Fitting an antibody Fv to a phage gp6-like head-tail connector protein

This site on the phage gp6-like head-tail connector protein from Bacillales posed two chemical problems at once. A stretch crowded with glutamate and aspartate lay beside a helical face of leucine, methionine and aromatic rings, so a binder had to cover nonpolar surface without stranding the neighbouring charges away from water or a partner.

Target sequence: MNSDIITDELLEEFKDRMKISHSAEDESLKKLLFESYEELQDMCGEFSLETSVTGKGLVMERSRYVYNDATEFFEANFKTALMRLGFKNYLATRGISDGGEEV

Starting Fv: VH: EVQLVESGGGLVQPGGSLRLSCAASGYKISYRTMNWVRQAPGKGLEWVGRIYILIGFAQYSGKFKGRFTISADTSKNTAYLQMNSLRAEDTAVYYCARLGYSSSVKFDVWGQGTLVTVSS VL: DIQMTQSPSSLSASVGDRVTITCRSSQSLSFEGNLNYLEWYQQKPGKAPKLLIYKANNLASGVPSRFSGSGSGTDFTLTISSLQPEDFATYYCFQRKSSPRTFGQGTKVEIK

Predicted complex (target, then binder):
């Protein structure tokens, strides 16, 4: 697991949302958050957990759905938010050019 | 098992058009991105573009400027590469691919490739 | 566009050798400190490429532990600690930090 991506601050924010007060699951929760981040980047394109409020929120929401054994409902329930994130990430990549051709 | 299968390659004259298909099985493409990558004979890999299927928008390498269009039909679980104004330099094996690493597919998925030959 | 330059273009090595391949990008691939959007792919003749390393130093599932990735920013290395006969292939680096996504030109590894 790449621990630099999922910070202790993010883990604690997620645990607060989930009402988890112990540390017994911390490693598996970090792994879950990381897997959600990877899945959302596959769906919506690359984004920063540090700067994308929407992306971070969706990582935690997907993780909550997976944790509660409700994974199959996440995509449908968050379709509008996923579309927004995808569009935002798409637009961000159009601004990254090395002076070459339009992207 | 997740699989991608390309089809639609063949021989075409310069200036012609061809549509390639990428049929997916084992997952729904509707909430995912899909990439096209090509490889000219004896040459390296070249990224052609990708589509964000959920939002219906695509990005392309500038090399293909208005000549290539990537699309998808989620009811058929299939992505497409429409190639117009083909040139000899477009001769290549074309792959569709779900690139990167994701928790639902523990590694990348590539099709077998389909050969496009642009020749007089 | 981010240009990706691999070195060497080809090499010959014996089974058991330690092999290193470098990749240099024209712009930093760093994101949030340690996160680098750099991947390594292996391709055998007549086959589709296969992911070996993602985010510069993470081994993909099912890839032997003799493969490793290192580096950050603009300079990256793929290492095969003890070359095996099945490692005979062409290796590509690939950046996905910015559009368009770009591959290195490839490094062909041949057995002596």
């Amino acid at each position: 697991m790449n621990s630099d991506i999922i910070t202790d601050e993010l883990l604690e924010e997620f645990k607060d949302r989930m009402k988890i007060s112990h540390s017994a699951e911390d490693e598996s929760l970090k792994k879950l958050l990381f897997e959600s981040y990877e899945e959302l980047q596959d769906m919506c394109g690359e984004f920063s957990l540090e700067t994308s409020v929407t992306g971070k929120g969706l990582v935690m929401e997907r993780s909550r759905y997976v944790y509660n054994d409700a994974t199959e409902f996440f995509e449908a329930n968050f379709k509008t938010a996923l579309m927004r994130l995808g569009f935002k990430n798409y637009l961000a990549t159009r601004g990254i050019s090395d002076g070459g051709e339009e992207v | 098992e997740v699989q991608l299968v390309e089809s639609g390659g063949g021989l075409v004259q310069p200036g012609g058009s061809l549509r390639l298909s990428c049929a997916a099985s084992g997952y729904k493409i509707s909430y995912r991105t899909m990439n096209w990558v090509r490889q000219a004979p004896g040459k390296g890999l070249e990224w052609v573009g990708r589509i964000y299927i959920l939002i219906g928008f695509a990005q392309y390498s500038g090399k293909f400027k208005g000549r290539f269009t990537i699309s998808a039909d989620t009811s058929k679980n299939t992505a497409y590469l429409q190639m117009n104004s083909l040139r000899a330099e477009d001769t290549a094996v074309y792959y569709c691919a779900r690139l990167g690493y994701s928790s639902s597919v523990k590694f990348d998925v590539w099709g077998q490739g389909t050969l496009v030959t642009v020749s007089s | 566009d981010i240009q990706m330059t691999q070195s060497p273009s080809s090499l010959s090595a014996s089974v058991g050798d330690r092999v290193t391949i470098t990749c240099r990008s024209s712009q930093s691939l760093s994101f949030e400190g340690n996160l680098n959007y750099l991947e390594w792919y292996q391709q055998k003749p007549g086959k589709a490429p296969k992911l070996l390393i993602y985010k510069a130093n993470n081994l993909a599932s099912g890839v032997p532990s003799r493969f490793s990735g290192s580096g950050s920013g603009t300079d990256f290395t793929l290492t095969i600690s003890s070359l095996q006969p099945e490692d005979f292939a062409t290796y590509y680096c690939f950046q996905r930090k910015s559009s368009p996504r770009t591959f290195g030109q490839g490094t062909k590894v041949e057995i002596k």

All structures, and all verdicts on whether a mutation helped, hurt or made no difference, came from computation rather than measurement. The prefixes H: and L: mark the binder's heavy and light chains, and unprefixed residues belong to the target. Numbering runs sequentially along each chain and follows no antibody scheme. Each step was made on the running best and compared with it.

1. H:Phe57Leu, in CDR-H2, was predicted to strengthen binding and became the running best. The phenylalanine had rested against Phe87 and Tyr90, and leucine kept both partners, although nearby H:Ile55 lost its contact with Gly86. The contacts alone did not explain the gain, but a smaller aliphatic side chain may have fitted more easily against the two target rings.

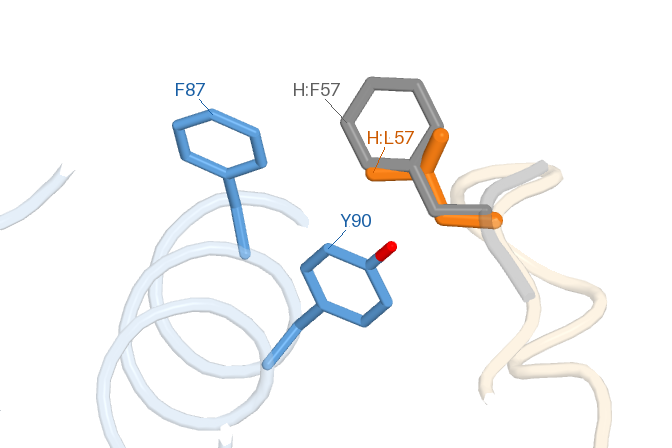
H:Phe57Leu beside Phe87 and Tyr90, with the old side chain in gray, the new one in orange and target residues in blue. Each close-up shows one of several predicted models, with close polar atoms joined by dashes; the text counts only contacts that most of the models share.

2. H:Arg32Lys with H:Ile55Val was expected to reduce affinity, and the pair was dropped. In CDR-H1, the arginine had formed salt bridges to Glu39, Asp42 and Glu75 while lying against Met43. Lysine kept only the bridges to Glu39 and Asp42. In CDR-H2, valine merely grazed Met83 and Phe87, where isoleucine had packed, and elsewhere H:Tyr31 lost Lys79 and L:Glu32 lost Thr51. Both conservative swaps shortened a side chain, so lost reach at either position could have been responsible.

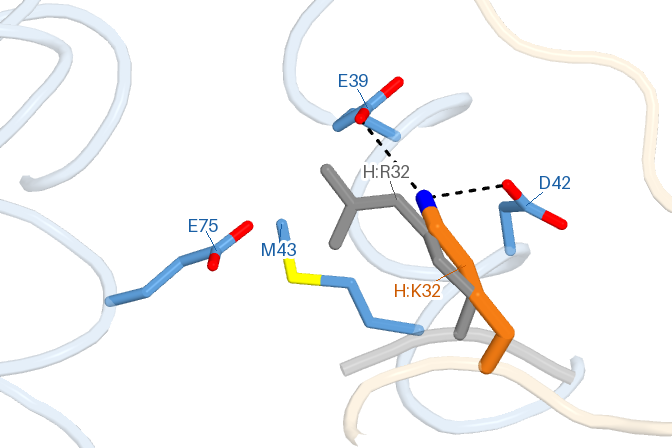
H:Arg32Lys with target residues Glu39, Asp42, Met43 and Glu75.

3. H:Tyr52Phe, H:Ile55Phe and L:Glu32Ser were together predicted to be advantageous, and all were carried forward. Without the hydroxyl, H:Phe52 still lay against Cys44, Gly45 and Tyr90 but left Gly86. H:Phe55 covered Gly86, Phe87 and Tyr90, whereas isoleucine had met Met83 and Phe87. In CDR-L1, serine replaced glutamate's packing against Ser48 and Thr51 with a hydrogen bond to Ser48. A ring can lie close to a helix where glycine leaves room, and shedding a negative charge plausibly suited this acidic target, but the contributions could not be separated.

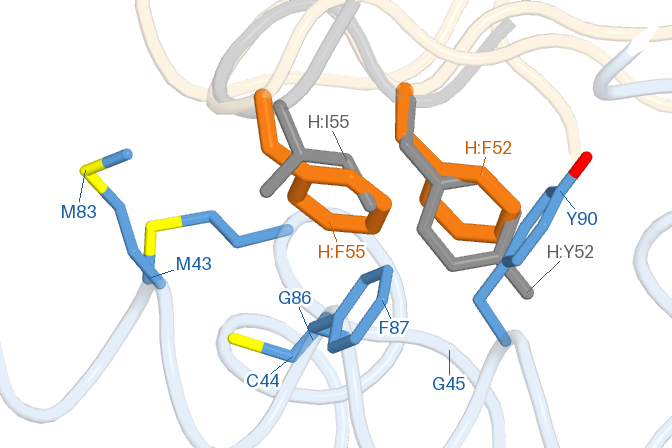
H:Tyr52Phe and H:Ile55Phe with target residues including Cys44, Gly45, Met83, Gly86, Phe87 and Tyr90.

4. H:Gly56Ala plus H:Tyr101Asn was predicted to weaken binding sharply and was not kept. Neither residue at H:56 made steady contact with the target. In CDR-H3, the tyrosine had leaned on Glu38, which asparagine hardly reached. That lost packing may have mattered, or alanine may have strained a CDR-H2 backbone shape that glycine allowed.

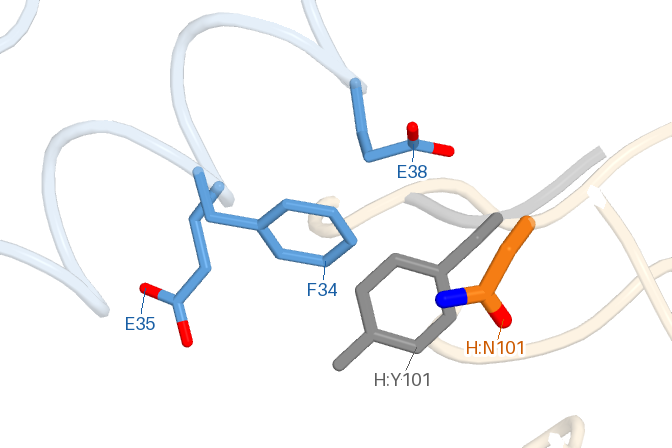
H:Tyr101Asn near Phe34, Glu35 and Glu38 of the target.

5. H:Arg32Gly alone was expected to reduce affinity greatly, so the arginine stayed. Its salt bridges to Glu39 and Glu75 and its packing against Met43 gave way to faint contact with Asp42 and Met43. The effect also spread: H:Tyr31 lost Lys79, and both H:Phe52 and H:Phe55 lost Tyr90. This suggested that the arginine both paired with the acids and helped seat the neighbouring loop on the hydrophobic face.

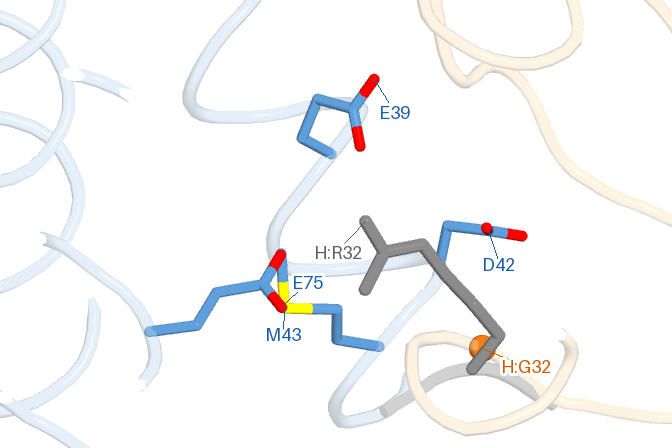
H:Arg32Gly among target residues Glu39, Asp42, Met43 and Glu75.

6. H:Ala58Val, in CDR-H2, was predicted to be severely damaging and was discarded. The alanine's backbone had hydrogen-bonded to Tyr90, whereas the valine variant could not be placed reliably on the target. Valine has the same backbone groups, so its branched bulk may have disturbed the loop's shape or approach, though there was no dependable structure to confirm it.

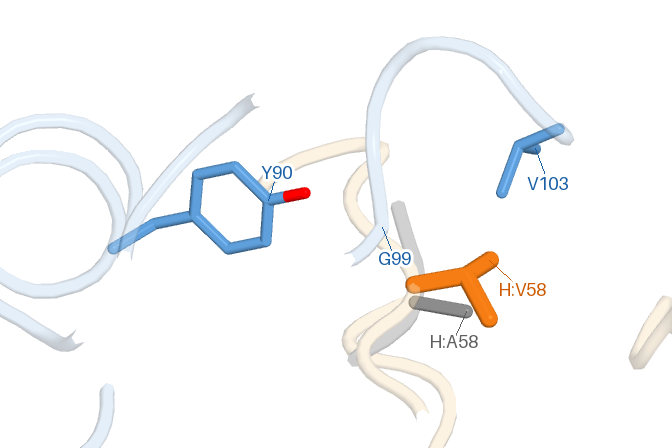
H:Ala58Val, laid onto the earlier design's pose, with Tyr90, Gly99 and Val103 of the target.

7. H:Ser103Asn was predicted to be tolerated, leaving expected affinity about the same, and the running best kept its serine. This CDR-H3 residue had touched Glu35, while asparagine only brushed Phe34 and Glu38. The serine's contact therefore probably contributed little.

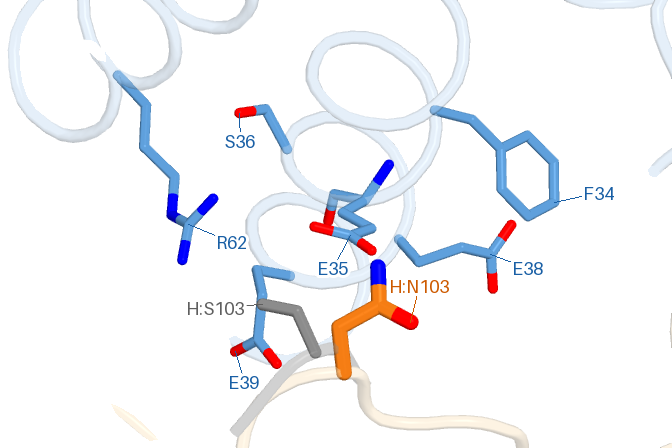
H:Ser103Asn with target residues including Phe34, Glu35, Glu38 and Glu39.

8. L:Ser32Leu was predicted to weaken binding greatly, and serine was retained. The serine had hydrogen-bonded to Ser48, and with leucine no trustworthy binding arrangement emerged. Leucine's side chain cannot make that bond, and its nonpolar bulk may have suited this polar spot poorly.

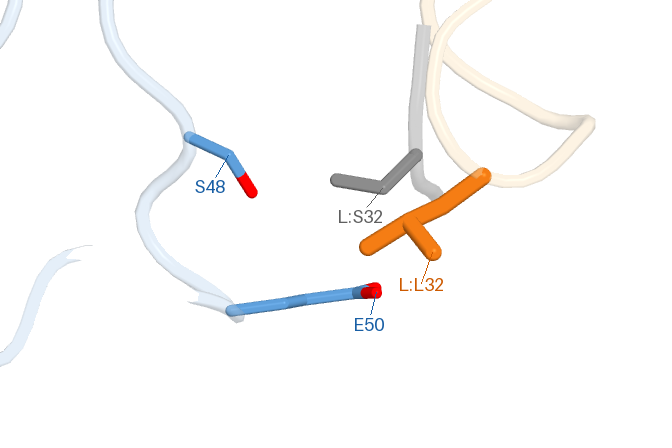
L:Ser32Leu, superimposed on the earlier design's pose, beside target residues Ser48 and Glu50.

9. H:Leu57His was expected to reduce affinity and was set aside. Histidine met Phe87 and Tyr90 just as leucine had, but the backbone hydrogen bond from H:Ala58 to Tyr90 disappeared. Leucine had now outperformed both phenylalanine and histidine against the same partners. A flat ring may have fitted here less well than a branched aliphatic group, and histidine's polarity may have added a cost on burial.

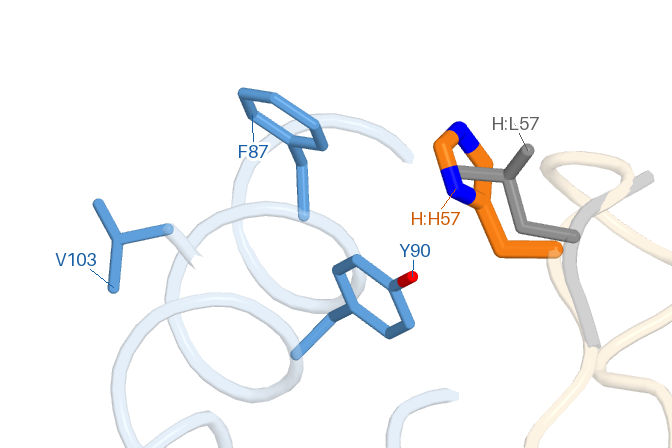
H:Leu57His with Phe87, Tyr90 and Val103 of the target.

10. The combination of L:Phe31Arg, L:Asn57Met and L:Asn58Phe was predicted to be highly damaging and was not adopted. In CDR-L1, the phenylalanine had lain against Phe47 and Ser48, whereas arginine lay against Glu46 without forming a salt bridge. In CDR-L2, L:57 had no stable contact before or after, and L:58 lost its light touch on Met1, Asn2 and Ile5. The binder shifted, bringing H:Ser102 onto Glu39 and L:Leu35 onto Phe34 while parting H:Phe52 from Tyr90. No single mutation could be blamed, but extra positive charge near an acid was evidently no guarantee of improvement.

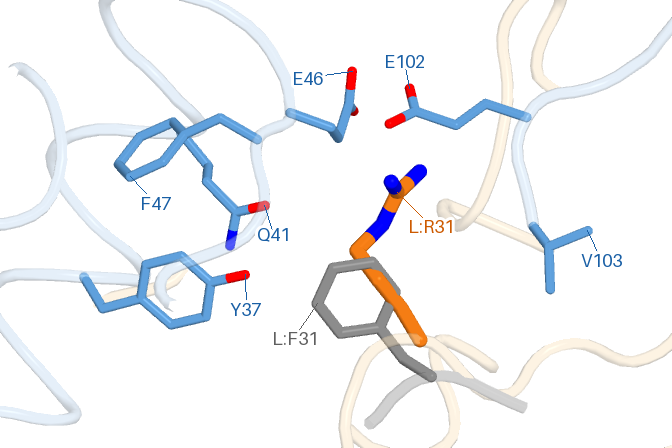
L:Phe31Arg, with the old binder laid onto the new pose, near target residues including Tyr37, Gln41, Glu46 and Phe47.

11. With H:Tyr31His, predicted binding weakened sharply, so the tyrosine remained. This CDR-H1 residue had rested against Met43, Glu75 and Lys79, and the histidine variant had no convincing position on the target. Tyrosine's broad ring can cover methionine and the carbon stems of charged side chains, a job that the smaller, more polar imidazole probably did poorly.

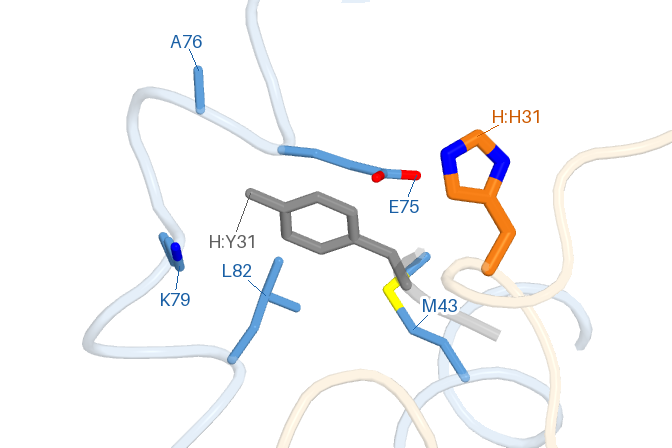
H:Tyr31His with target residues Met43, Glu75, Ala76, Lys79 and Leu82.

12. H:Val105Leu with L:Arg101Trp was expected to enhance affinity, and both entered the running best. In CDR-H3, valine had made no lasting contact, while the longer leucine reached Glu38 and Asp42. In CDR-L3, tryptophan gave up arginine's salt bridge to Glu46 and only skimmed that residue. The pose shifted, and the bridge from H:Arg98 to Asp42 also went. Salt bridges carry a desolvation cost, so new packing or the altered seating may have outweighed their loss, but neither mutation was tested alone.

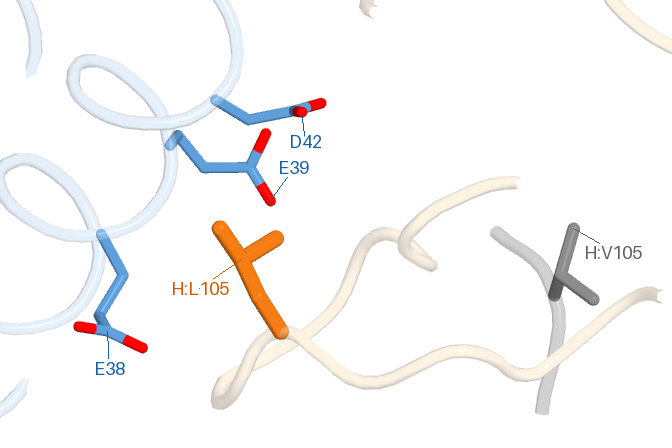
H:Val105Leu, with the old binder laid onto the new pose, beside Glu38, Glu39 and Asp42 of the target.

13. Pairing H:Arg32Tyr with H:Leu57His was predicted to be severely damaging, and neither was kept. The arginine had bridged Glu39 and Glu75, and the leucine had sat against Phe87 and Tyr90. The variant's placement was too uncertain to assign new contacts. Tyrosine cannot supply a positive charge, and this histidine had already fared worse alone, so both parts of the interface may have suffered.

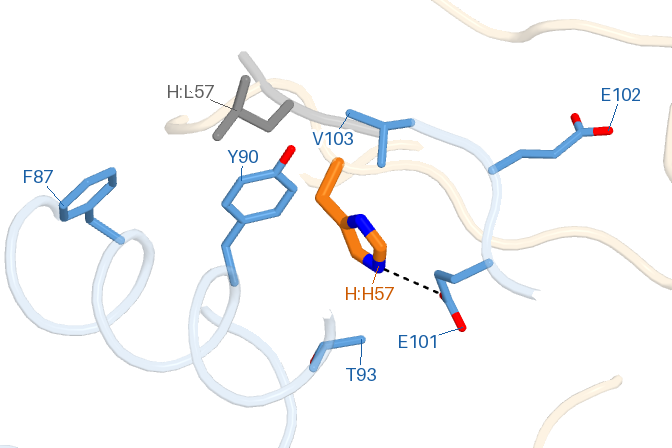
H:Leu57His with target residues including Phe87, Tyr90 and Thr93.

14. H:Tyr31Lys, H:Phe52Pro and L:Gly33Met were together expected to reduce affinity greatly, and the running best stood. H:Tyr31 had covered Met43, Glu75 and Lys79, H:Phe52 had covered Cys44, Gly45 and Tyr90, and L:Gly33 had lacked a steady partner. No reliable complex was obtained for the variant. Removing two packing rings was a likely cause, although introducing proline or replacing glycine could also have reshaped the loops.

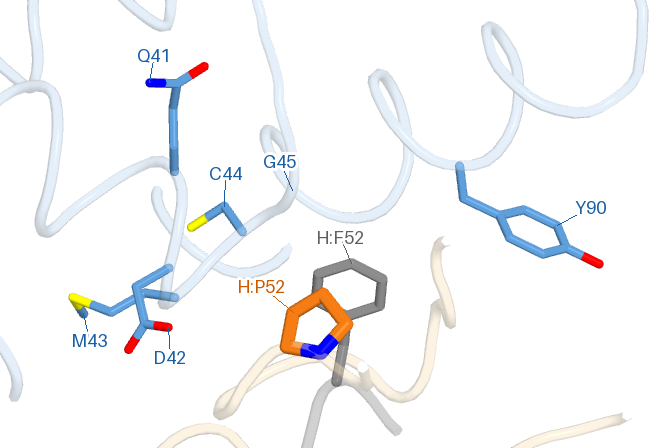
H:Phe52Pro near target residues including Met43, Cys44, Gly45 and Tyr90.

15. H:Tyr31Asp, H:Tyr101Phe and H:Leu105Ser were predicted to weaken binding by a large margin and were rejected. Beforehand, H:Tyr31 had lain against Met43, Glu75 and Lys79, H:Tyr101 against Glu39, and H:Leu105 against Glu38 and Asp42. Afterwards the binding mode was unresolved. Aspartate may have been repelled by Glu75, and serine was probably too short to replace leucine, while the effect of removing the H:Tyr101 hydroxyl remained unknown.

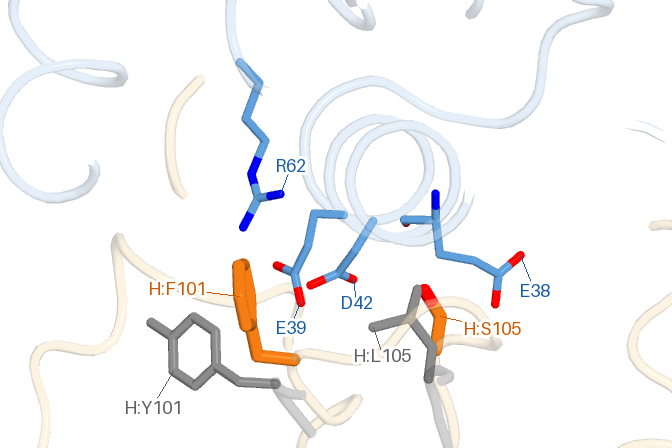
H:Tyr101Phe and H:Leu105Ser, laid onto the earlier design's pose, with target residues Glu38, Glu39, Asp42 and Arg62.

The overall best was the design from step 12, carrying H:Tyr52Phe, H:Ile55Phe, H:Phe57Leu, H:Val105Leu, L:Glu32Ser and L:Arg101Trp. It was predicted to bind far better than the starting Fv, with moderate confidence in the modelled interface.

Final Fv: VH: EVQLVESGGGLVQPGGSLRLSCAASGYKISYRTMNWVRQAPGKGLEWVGRIFILFGLAQYSGKFKGRFTISADTSKNTAYLQMNSLRAEDTAVYYCARLGYSSSLKFDVWGQGTLVTVSS VL: DIQMTQSPSSLSASVGDRVTITCRSSQSLSFSGNLNYLEWYQQKPGKAPKLLIYKANNLASGVPSRFSGSGSGTDFTLTISSLQPEDFATYYCFQRKSSPWTFGQGTKVEIK

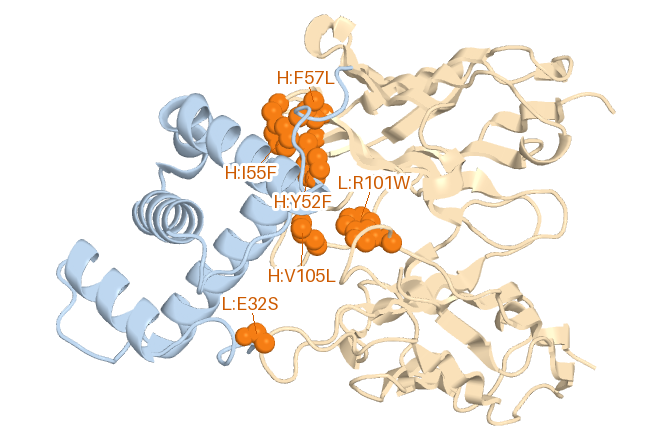
The whole final complex, with the target in pale blue, the binder in pale orange and side chains that differ from the start as orange spheres.

The predictions favored an interface carried mainly by the heavy chain. On the acidic side, the clearest preferences were a long, positively charged arginine at H:32, spanning Glu39 and Glu75, and a broad tyrosine ring at H:31, over Met43, Glu75 and Lys79. H:Thr33 hydrogen-bonded to Asp42 and H:Arg50 paired with Glu46, though neither was varied. H:Tyr101 and H:Leu105 added packing along the acidic helix, with support only from combined mutations.

On the hydrophobic side, the predictions favored a nonpolar CDR-H2 gathered around Tyr90: leucine at H:57, a small alanine at H:58 with its backbone hydrogen bond intact, and phenylalanines at H:52 and H:55, which arrived as part of a group. In the light chain, a small polar serine was preferred to leucine at L:32, although in the final pose it lay against Ile5 instead of Ser48.

By these predictions, the things to avoid were shortening or neutralizing H:Arg32, replacing the ring of H:Tyr31, putting a ring at H:57, and adding nonpolar bulk at H:58 or L:32. Salt bridges were not equally worth protecting: those from H:Arg98 and L:Arg101 were lost in a favorable step, whereas every variant that replaced H:Arg32 fared worse.